Nanobody mutations against a Rhizoctonia solani Cyanovirin-N domain-containing protein

The starting design was a nanobody (VHH) that sat with all three CDR loops against its target, a Cyanovirin-N domain-containing protein from Rhizoctonia solani. All structures and binding outcomes here were computed from modelled complexes, not measured.

Target sequence, possibly a single domain: MPDLRSFDTCQNMRIKQYNWLVATTTTHSGQEAESEIDLNEFIGMGGVKAYWGGRNLSLFSTHLRMDGTVLQFTMVKMSGPKYDPIIEYEDGSINLKEHIWVDHEGKLVYVS

Starting nanobody: EVQLVESGGGLVQAGGSLRLSCVASGINPRLYNVAWYRQPPGNERDWVATIFADDTYYADSVKGRFTVSRDNAKNTLYLQMNSLEPEDTATYYCWDFVKQIWGQGTLVTVSS

Structure prediction before any mutation:
């Protein structure tokens, strides 16, 4: 069985190209590696809250950035009548260590 | 890093049709959250239509005459404008409201 290490063992966590989590990890041999994972494959946006097991978070949010293991973002939503919709922006966050781990090869992985 | 470019504007007689294009380029160009605005000569920009994911919204003044569609393979959003009236004369802009990027506009002139 692969031993998984916590995401909080990573360094230099950041967001690139709107939806990619990038971090410096360590392989099981002790070497540093860069790993990236597409957050749009497993985080969605529902109403005013991000949720695990959804998709396409970055289609509905802007300013994705890391604060330690916590993903910070601004949610974009529409409200109001169909003939005069209102675009609204609200801050949100989700802690990536809840479901992001590091495998033996130093790769970021999603565990549901 | 994402750019939007409108095209397809021109001179058309009242009752005619035009199709405007908004083409996205750059890193991860996607047109899921885009609004069309227009600016009549000497006036403020007015909202025309919006696509938010797969939902579409129209101002009352254009509903039934204008249709928004998206071609993901070409990274292009279209505004099909039918039954044009002189009051539709304006510079038309597309705006990605998640990335907060405006295009440079395309002029539509409708003669009577």
């Amino acid at each position: 069985m692969p031993d998984l290490r916590s995401f909080d063992t990573c360094q230099n966590m950041r967001i690139k190209q709107y939806n990619w989590l990038v971090a410096t990890t360590t392989t099981h041999s002790g070497q540093e590696a860069e790993s990236e994972i597409d957050l749009n494959e497993f985080i969605g946006m529902g109403g005013v809250k991000a949720y695990w097991g959804g998709r396409n978070l970055s289609l509905f949010s802007t300013h994705l950035r890391m604060d330690g293991t916590v993903l910070q973002f601004t949610m974009v939503k529409m409200s109001g009548p169909k003939y005069d919709p209102i675009i609204e922006y609200e801050d949100g966050s989700i802690n990536l260590k809840e479901h992001i781990w590091v495998d033996h090869e130093g790769k970021l992985v999603y565990v549901s | 890093e994402v750019q939007l470019v409108e095209s397809g504007g021109g001179l058309v007689q009242a009752g005619g049709s035009l199709r405007l294009s908004c083409v996205a380029s750059g890193i991860n160009p996607r047109l899921y959250n885009v609004a069309w605005y227009r600016q009549p000569p000497g006036n403020e920009r007015d909202w025309v239509a919006t696509i938010f994911a797969d939902d579409t919204y129209y101002a009352d003044s254009v509903k039934g005459r204008f249709t928004v569609s998206r071609d993901n393979a070409k990274n292009t959003l279209y505004l099909q404008m039918n039954s044009l009236e002189p009051e539709d004369t304006a510079t038309y802009y597309c705006w990605d409201f998640v990335k907060q990027i405006w295009g440079q506009g395309t002029l539509v002139t409708v003669s009577s």

Numbering is sequential along each chain, with no antibody scheme applied. CDR1 lay against target Gln17 and the helical Leu59. In CDR2, binder Phe52 rested on target Phe60, Lys77 and Met78, and binder Tyr57 on target Met78, Lys82 and Pro85. In CDR3, binder Phe97 and Val98 covered the target's strand residue Val76 and its neighbours, with backbone hydrogen bonds to target Tyr89 and Thr62, respectively. The starting design served as the first running best.

Round 1. With Tyr57 to Leu and Tyr58 to Gly in CDR2, the binder was predicted to bind less tightly. Binder Tyr57 had covered target Met78, Lys82 and Pro85, whereas binder Tyr58 only grazed target Lys82 and Tyr83. The mutant could not be placed reliably, so the cost of each lost ring was unknown. The starting design was kept.

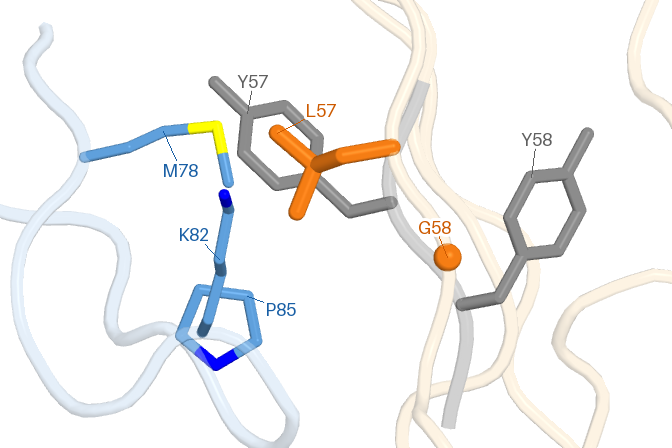
Tyr57 to Leu and Tyr58 to Gly near target Met78, Lys82 and Pro85, with old side chains gray, new ones orange and target residues blue. The close-ups each come from a single predicted structure, whose polar contacts are dashed; some don't hold up in repeat predictions, and the text doesn't count them.

Round 2. Asn28 to Gly and Arg30 to Gly, both in CDR1, were together predicted to be favorable. Binder position 28 traded a hydrogen bond to the target Gln17 backbone for a slight touch on target Tyr18. Position 30 left target Leu59, and binder Pro29 settled there instead, while binder Asp60 lost target Tyr83. The flexible glycines may have let the loop bring nonpolar proline against leucine. This became the running best.

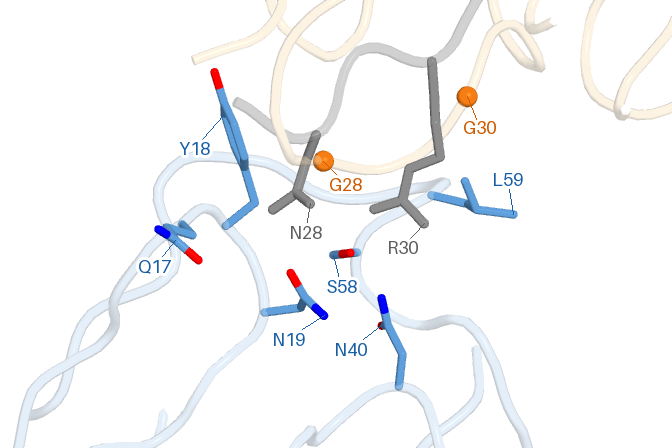
Asn28 to Gly and Arg30 to Gly near target Gln17, Tyr18 and Leu59.

Round 3. Phe52 to Leu with Tyr57 to His was predicted to weaken binding greatly. Between them, the two CDR2 rings had covered target Phe60, Val76, Lys77, Met78, Lys82 and Pro85. No dependable binding position emerged, perhaps because the smaller replacements covered too little of this largely nonpolar surface. Both were discarded.

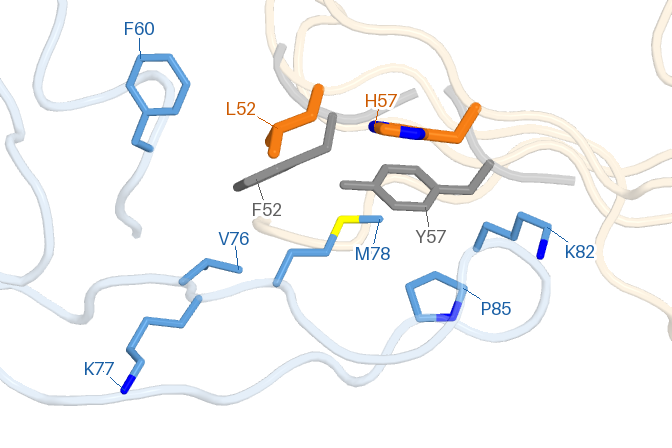
Phe52 to Leu and Tyr57 to His near target Phe60, Met78 and Pro85.

Round 4. Carrying Gly28 to Val and Tyr57 to His, the binder was expected to bind less readily. Binder Val28 brushed target Tyr18 just as glycine had. Binder His57, however, lost target Met78 and Pro85 and hardly reached Lys82, suggesting that the smaller, more polar ring fitted poorly. Binder Phe52 also lost target Lys77. Despite new contacts from binder Trp47 and Gln100, the round 2 design stayed.

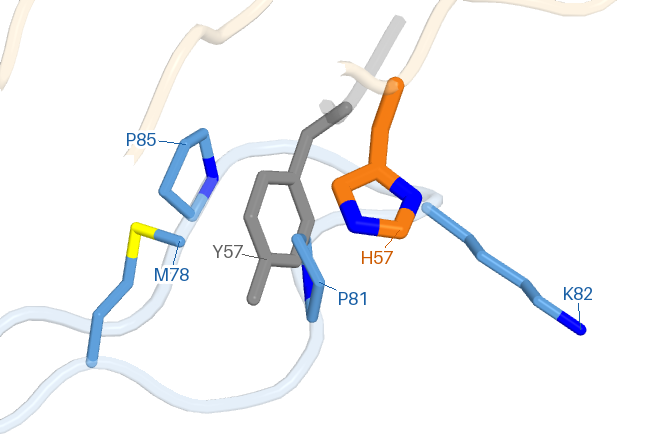
Tyr57 to His near target Met78, Lys82 and Pro85.

Round 5. The mutations were Asn33 to Phe and Lys99 to Ala, and the predicted hold was far looser. Binder Asn33 in CDR1 had hydrogen-bonded to the backbone of target Leu59. Binder Lys99 in CDR3 had done likewise with target Ser58 while leaning on Tyr18. Neither new side chain could donate such a bond, which may explain why the placement became uncertain. Neither was kept.

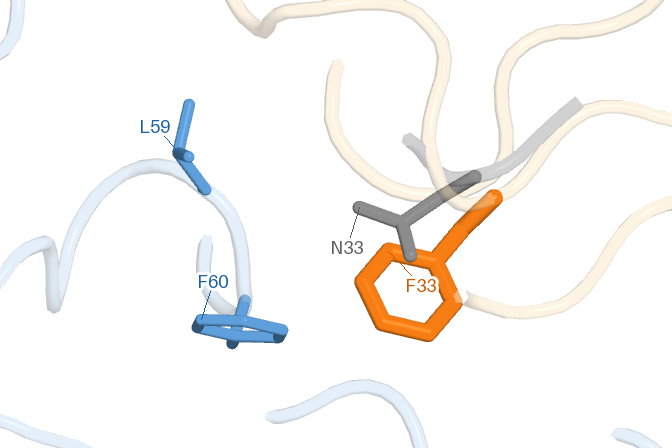
Asn33 to Phe near target Leu59 and Phe60.

Round 6. With Phe52 to Leu and Thr56 to Leu, the modelled binding was much weaker, and no trustworthy complex formed. Binder Thr56 had only skimmed target Lys82, while binder Phe52 had spanned target Phe60, Val76, Lys77 and Met78. Losing the broad ring seemed the likelier cause, though it was not tested alone. The pair was dropped.

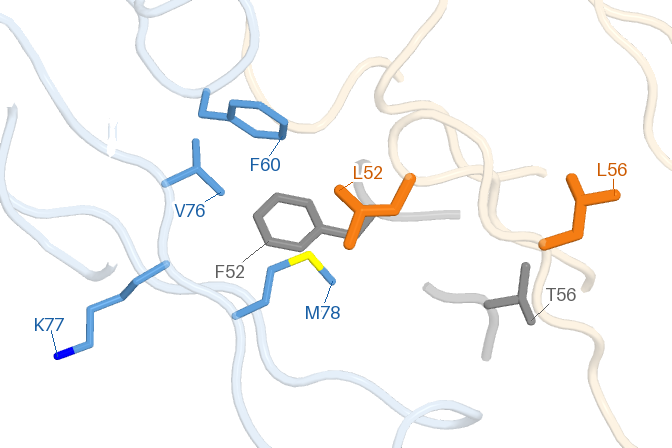
Phe52 to Leu and Thr56 to Leu, with target Phe60, Val76, Lys77 and Met78.

Round 7. Phe52 to Asn plus Tyr57 to Val was computed to be strongly unfavorable. Both CDR2 rings flanking target Met78 gave way to short side chains, one of them polar. These probably could not fill the same space, and the binder found no convincing position. The running best stood.

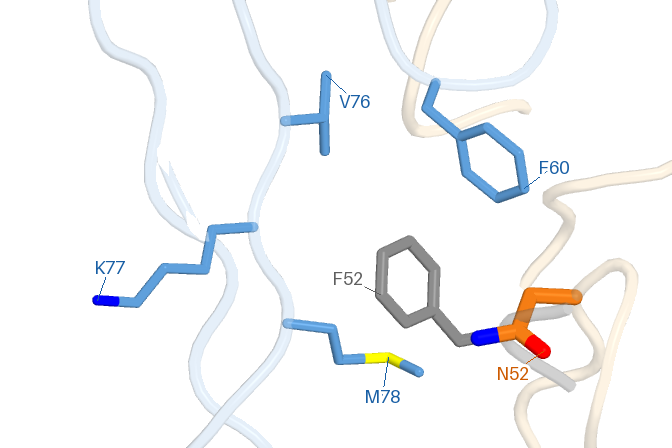
Phe52 to Asn near target Phe60, Val76, Lys77 and Met78.

Round 8. Tyr57 to Gln with Val98 to Tyr was predicted to weaken binding sharply. Binder Val98 had nestled against target Ser61 and Val76, its backbone bonded to target Thr62. Tyrosine may have crowded that spot while glutamine removed the ring from target Pro85, but the model was too uncertain to tell. Neither was carried forward.

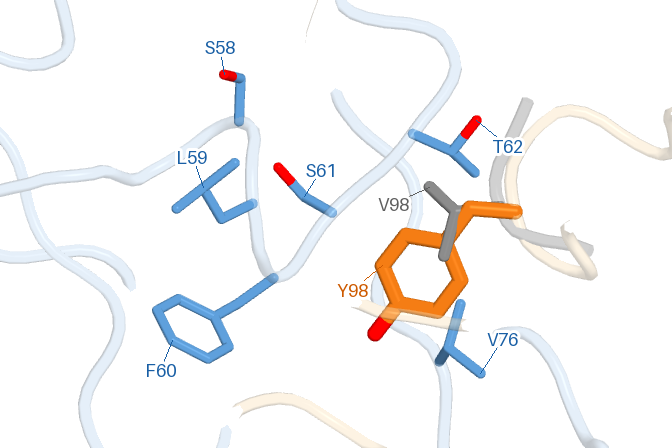
Val98 to Tyr near target Ser61, Thr62 and Val76.

Round 9. After Asn33 to His and Phe52 to Val, the binder was expected to bind far less readily. The original binder residues had supplied a hydrogen bond to the target Leu59 backbone and a ring against target Phe60. Histidine can donate hydrogen bonds but has a different shape, and valine offers little reach. The mutant lacked a reliable placement and was set aside.

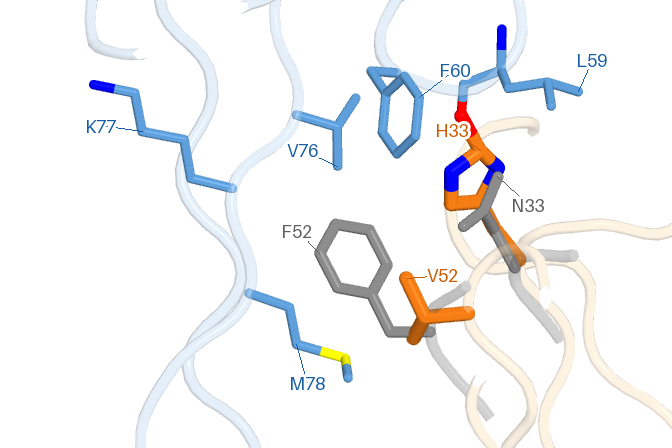
Phe52 to Val and Asn33 to His near target Leu59, Phe60 and Met78.

Round 10. Tyr32 to Trp and Tyr57 to Arg loosened the predicted hold. Binder Trp32 still lay on target Leu59. Binder Arg57 kept tyrosine's partners and added hydrogen bonds to the backbone of target Ser79, Gly80 and Pro81. Binder Asp55 gained target Met78 as binder Phe97 lost it, and binder Gln100 rested on target Tyr89. The contacts did not clearly explain the decline, and the running best was unchanged.

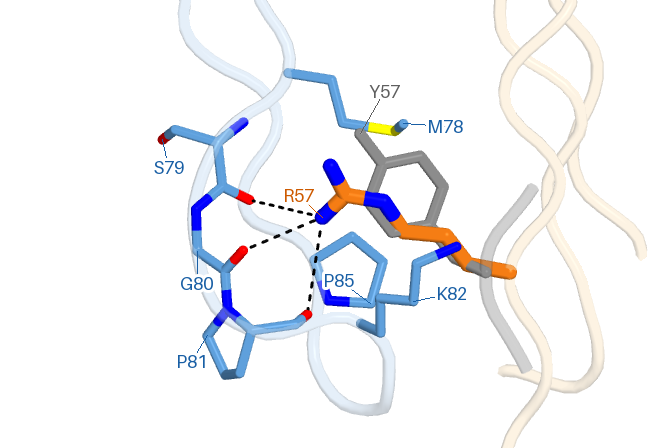
Tyr57 to Arg along the target stretch from Met78 to Lys82, with Pro85.

Round 11. With Phe52 to Gly and Phe97 to Gly, the binder was predicted to bind far less tightly. Both binder rings had pressed on target Val76 and Met78, with Phe97 also reaching target Ile87. Removing them presumably stripped the interface of its hydrophobic centre, and no credible arrangement remained. Both rings were retained.

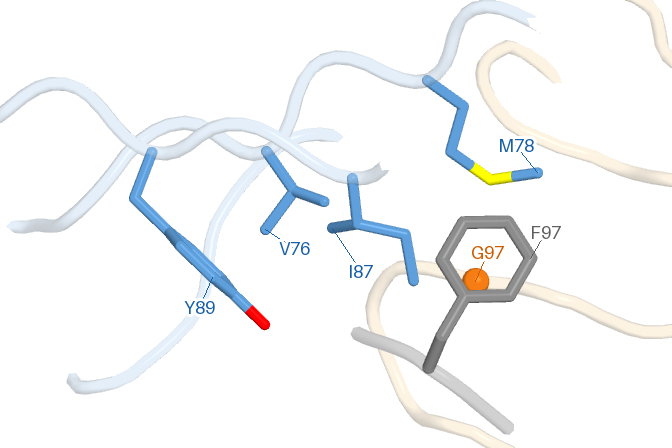
Phe97 to Gly near target Val76, Met78, Ile87 and Tyr89.

Round 12. Ile27 to Tyr with Tyr57 to Trp was unfavorable in the predictions. Binder position 27, in CDR1, lost its contact with target Gln17. Binder Trp57 still covered target Met78, Lys82 and Pro85, but the larger ring found no new partner, and binder Phe52 slipped off target Lys77. Either loss could have mattered, and the pair was not adopted.

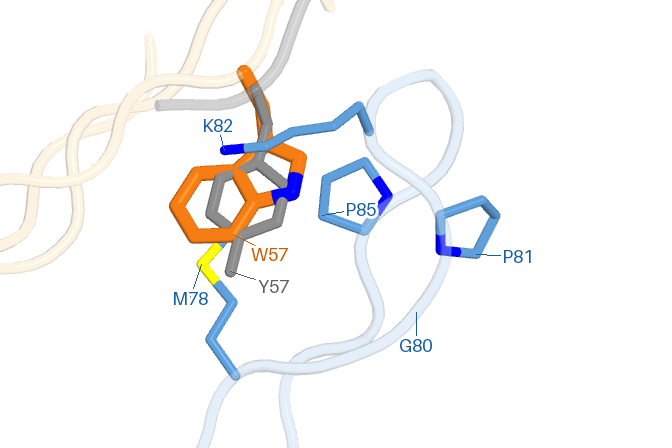
Tyr57 to Trp near target Met78, Lys82 and Pro85.

Round 13. Ile27 to Trp and Thr50 to Tyr were predicted to weaken binding. Binder Trp27 failed to hold target Gln17. In CDR2, binder Tyr50 kept target Met78 and reached Pro85, but binder Tyr57 lost both, as though one ring had displaced the other. Binder Phe52 lost target Lys77, while binder Val98 and Gln100 gained contacts. The round 2 design remained the running best.

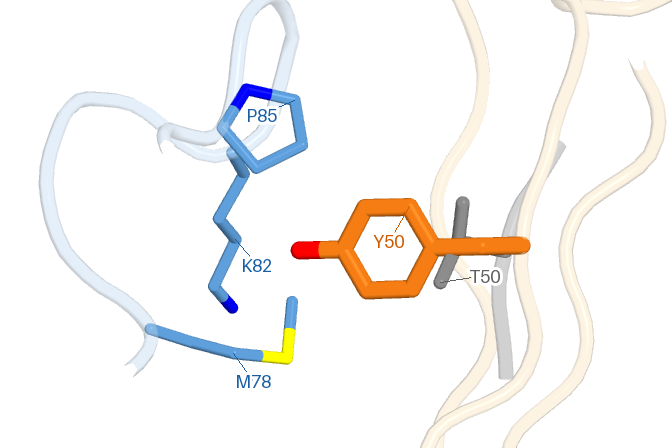
Thr50 to Tyr near target Met78, Lys82 and Pro85.

Round 14. Given Val34 to Gly and Gln100 to Asn, the binder was expected to bind much more readily. Binder position 34, in CDR1, had no lasting target contact before or after, and the shorter Asn100 in CDR3 gave up a hydrogen bond to target Tyr89. The gains lay elsewhere: binder Tyr32 and Val98 reached target Phe60, and binder Asp55 formed a salt bridge with target Lys82. The loops may have reseated, though neither mutation could be credited alone. This became the running best.

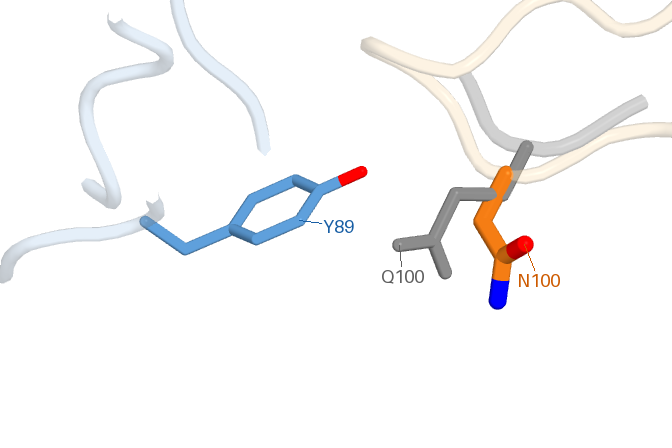
Gln100 to Asn near target Tyr89.

Round 15. The mutations were Ile27 to Tyr and Val98 to Ala, and the predicted hold was looser. This time binder Tyr27 stayed on target Gln17. Binder Ala98 kept target Leu59 and the backbone bond to Thr62 but lost Phe60, Ser61 and Val76, probably being too small to fill the space. Binder Phe97 also lost target Met78 and its bond to Tyr89. The round 14 design was kept.

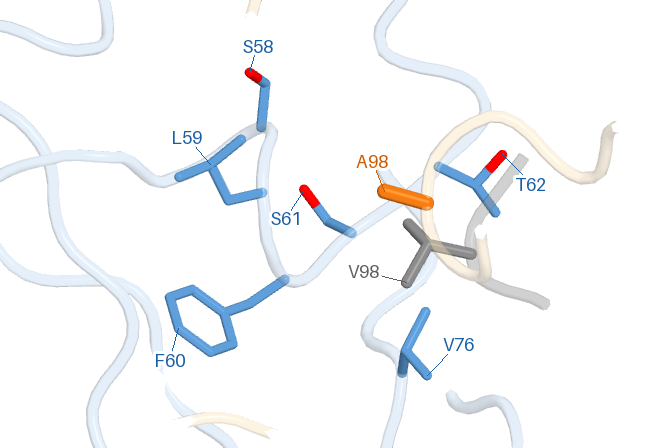
Val98 to Ala near target Leu59, Phe60, Ser61, Thr62 and Val76.

Round 16. With Phe52 to Met and Phe97 to Tyr, the modelled binding was far weaker. Binder Met52 held only target Met78, and binder Tyr97 lost target Val76. Binder Tyr32 and Ala53 left target Phe60, and the salt bridge broke, despite gains at binder Trp47 and Asn100. A flexible chain and an added hydroxyl apparently suited this nonpolar patch less than two plain rings. Both were discarded.

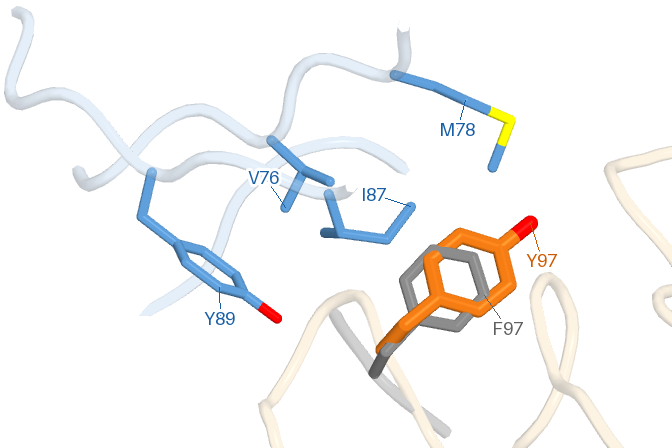
Phe97 to Tyr near target Val76, Met78, Ile87 and Tyr89.

Round 17. Pro29 to Asn with Phe97 to His was computed to be highly unfavorable. Binder Asn29 kept target Leu59 but lost Tyr18. Binder His97, perhaps too polar for this patch, merely brushed target Met78 and Ile87 and lost Val76 and the bond to Tyr89. Peripheral contacts rearranged, and the salt bridge to target Lys82 disappeared. The running best stood.

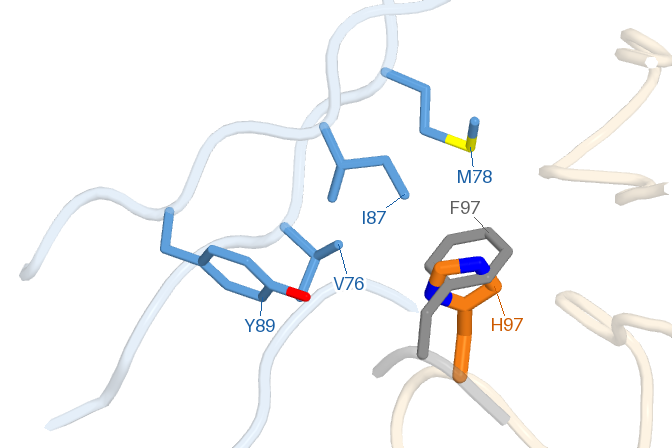
Phe97 to His near target Val76, Met78, Ile87 and Tyr89.

Round 18. Tyr32 to His and Lys99 to Tyr were predicted to weaken binding greatly. Binder His32 lost target Phe60 and scarcely met Leu59. Binder Tyr99 lay on target Tyr18 as lysine had, but binder Val2 and Pro29 lost that residue, and binder Ile27 lost target Gln17. New contacts at binder Asn33, Val98 and Asn100 apparently did not compensate for a loosened CDR1. Neither mutation was kept.

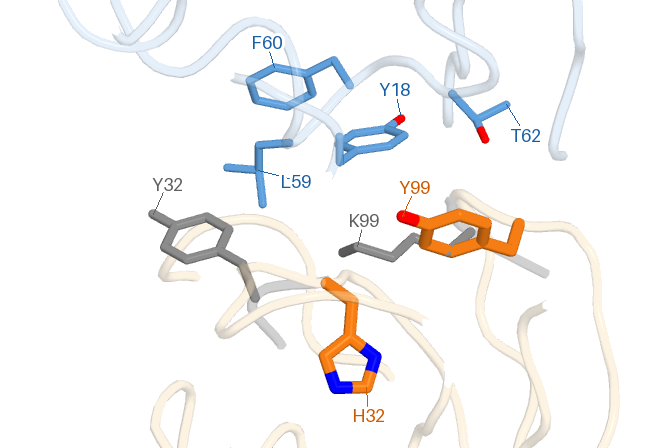
Lys99 to Tyr and Tyr32 to His near target Tyr18, Leu59 and Phe60.

The best design overall came from round 14 and carried Asn28 to Gly, Arg30 to Gly, Val34 to Gly and Gln100 to Asn. It was predicted to bind far better than the start, with moderate confidence in the modelled interface.

Final nanobody: EVQLVESGGGLVQAGGSLRLSCVASGIGPGLYNGAWYRQPPGNERDWVATIFADDTYYADSVKGRFTVSRDNAKNTLYLQMNSLEPEDTATYYCWDFVKNIWGQGTLVTVSS

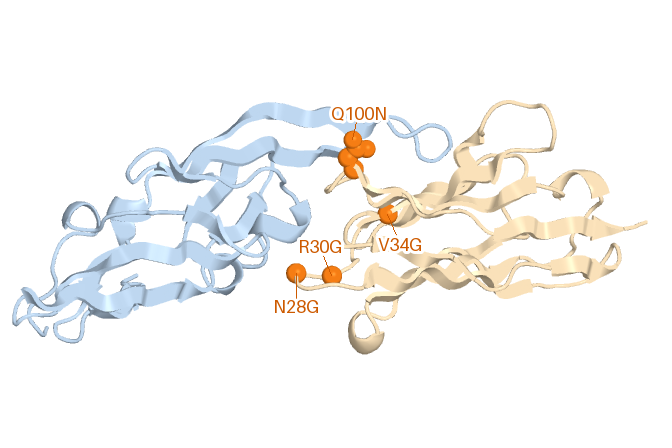
The whole final complex, with the target pale blue, the binder pale orange and side chains that differ from the start as orange spheres.

The predictions favored a binder that covered the nonpolar patch of target Leu59, Phe60, Val76, Met78 and Ile87. That meant phenylalanine at binder positions 52 and 97, compact valine at 98, and tyrosine at 32 and at 57, where the ring extended to target Lys82 and Pro85. Around this centre, the favored design had binder Pro29 and Lys99 on target Tyr18, binder Asn33 bonded to the target Leu59 backbone, and binder Asp55 paired with target Lys82. Because mutations came in pairs, each individual preference was an inference.

The predictions argued against shrinking the central rings, making them more polar, or adding bulk at binder positions 27, 50, 57 or 98, and extra hydrogen bonds did not guarantee a gain. They favored keeping the central side chains and trimming nearby ones, with glycine at binder positions 28, 30 and 34 and asparagine at 100, which seemed to let the loops fit the target more closely.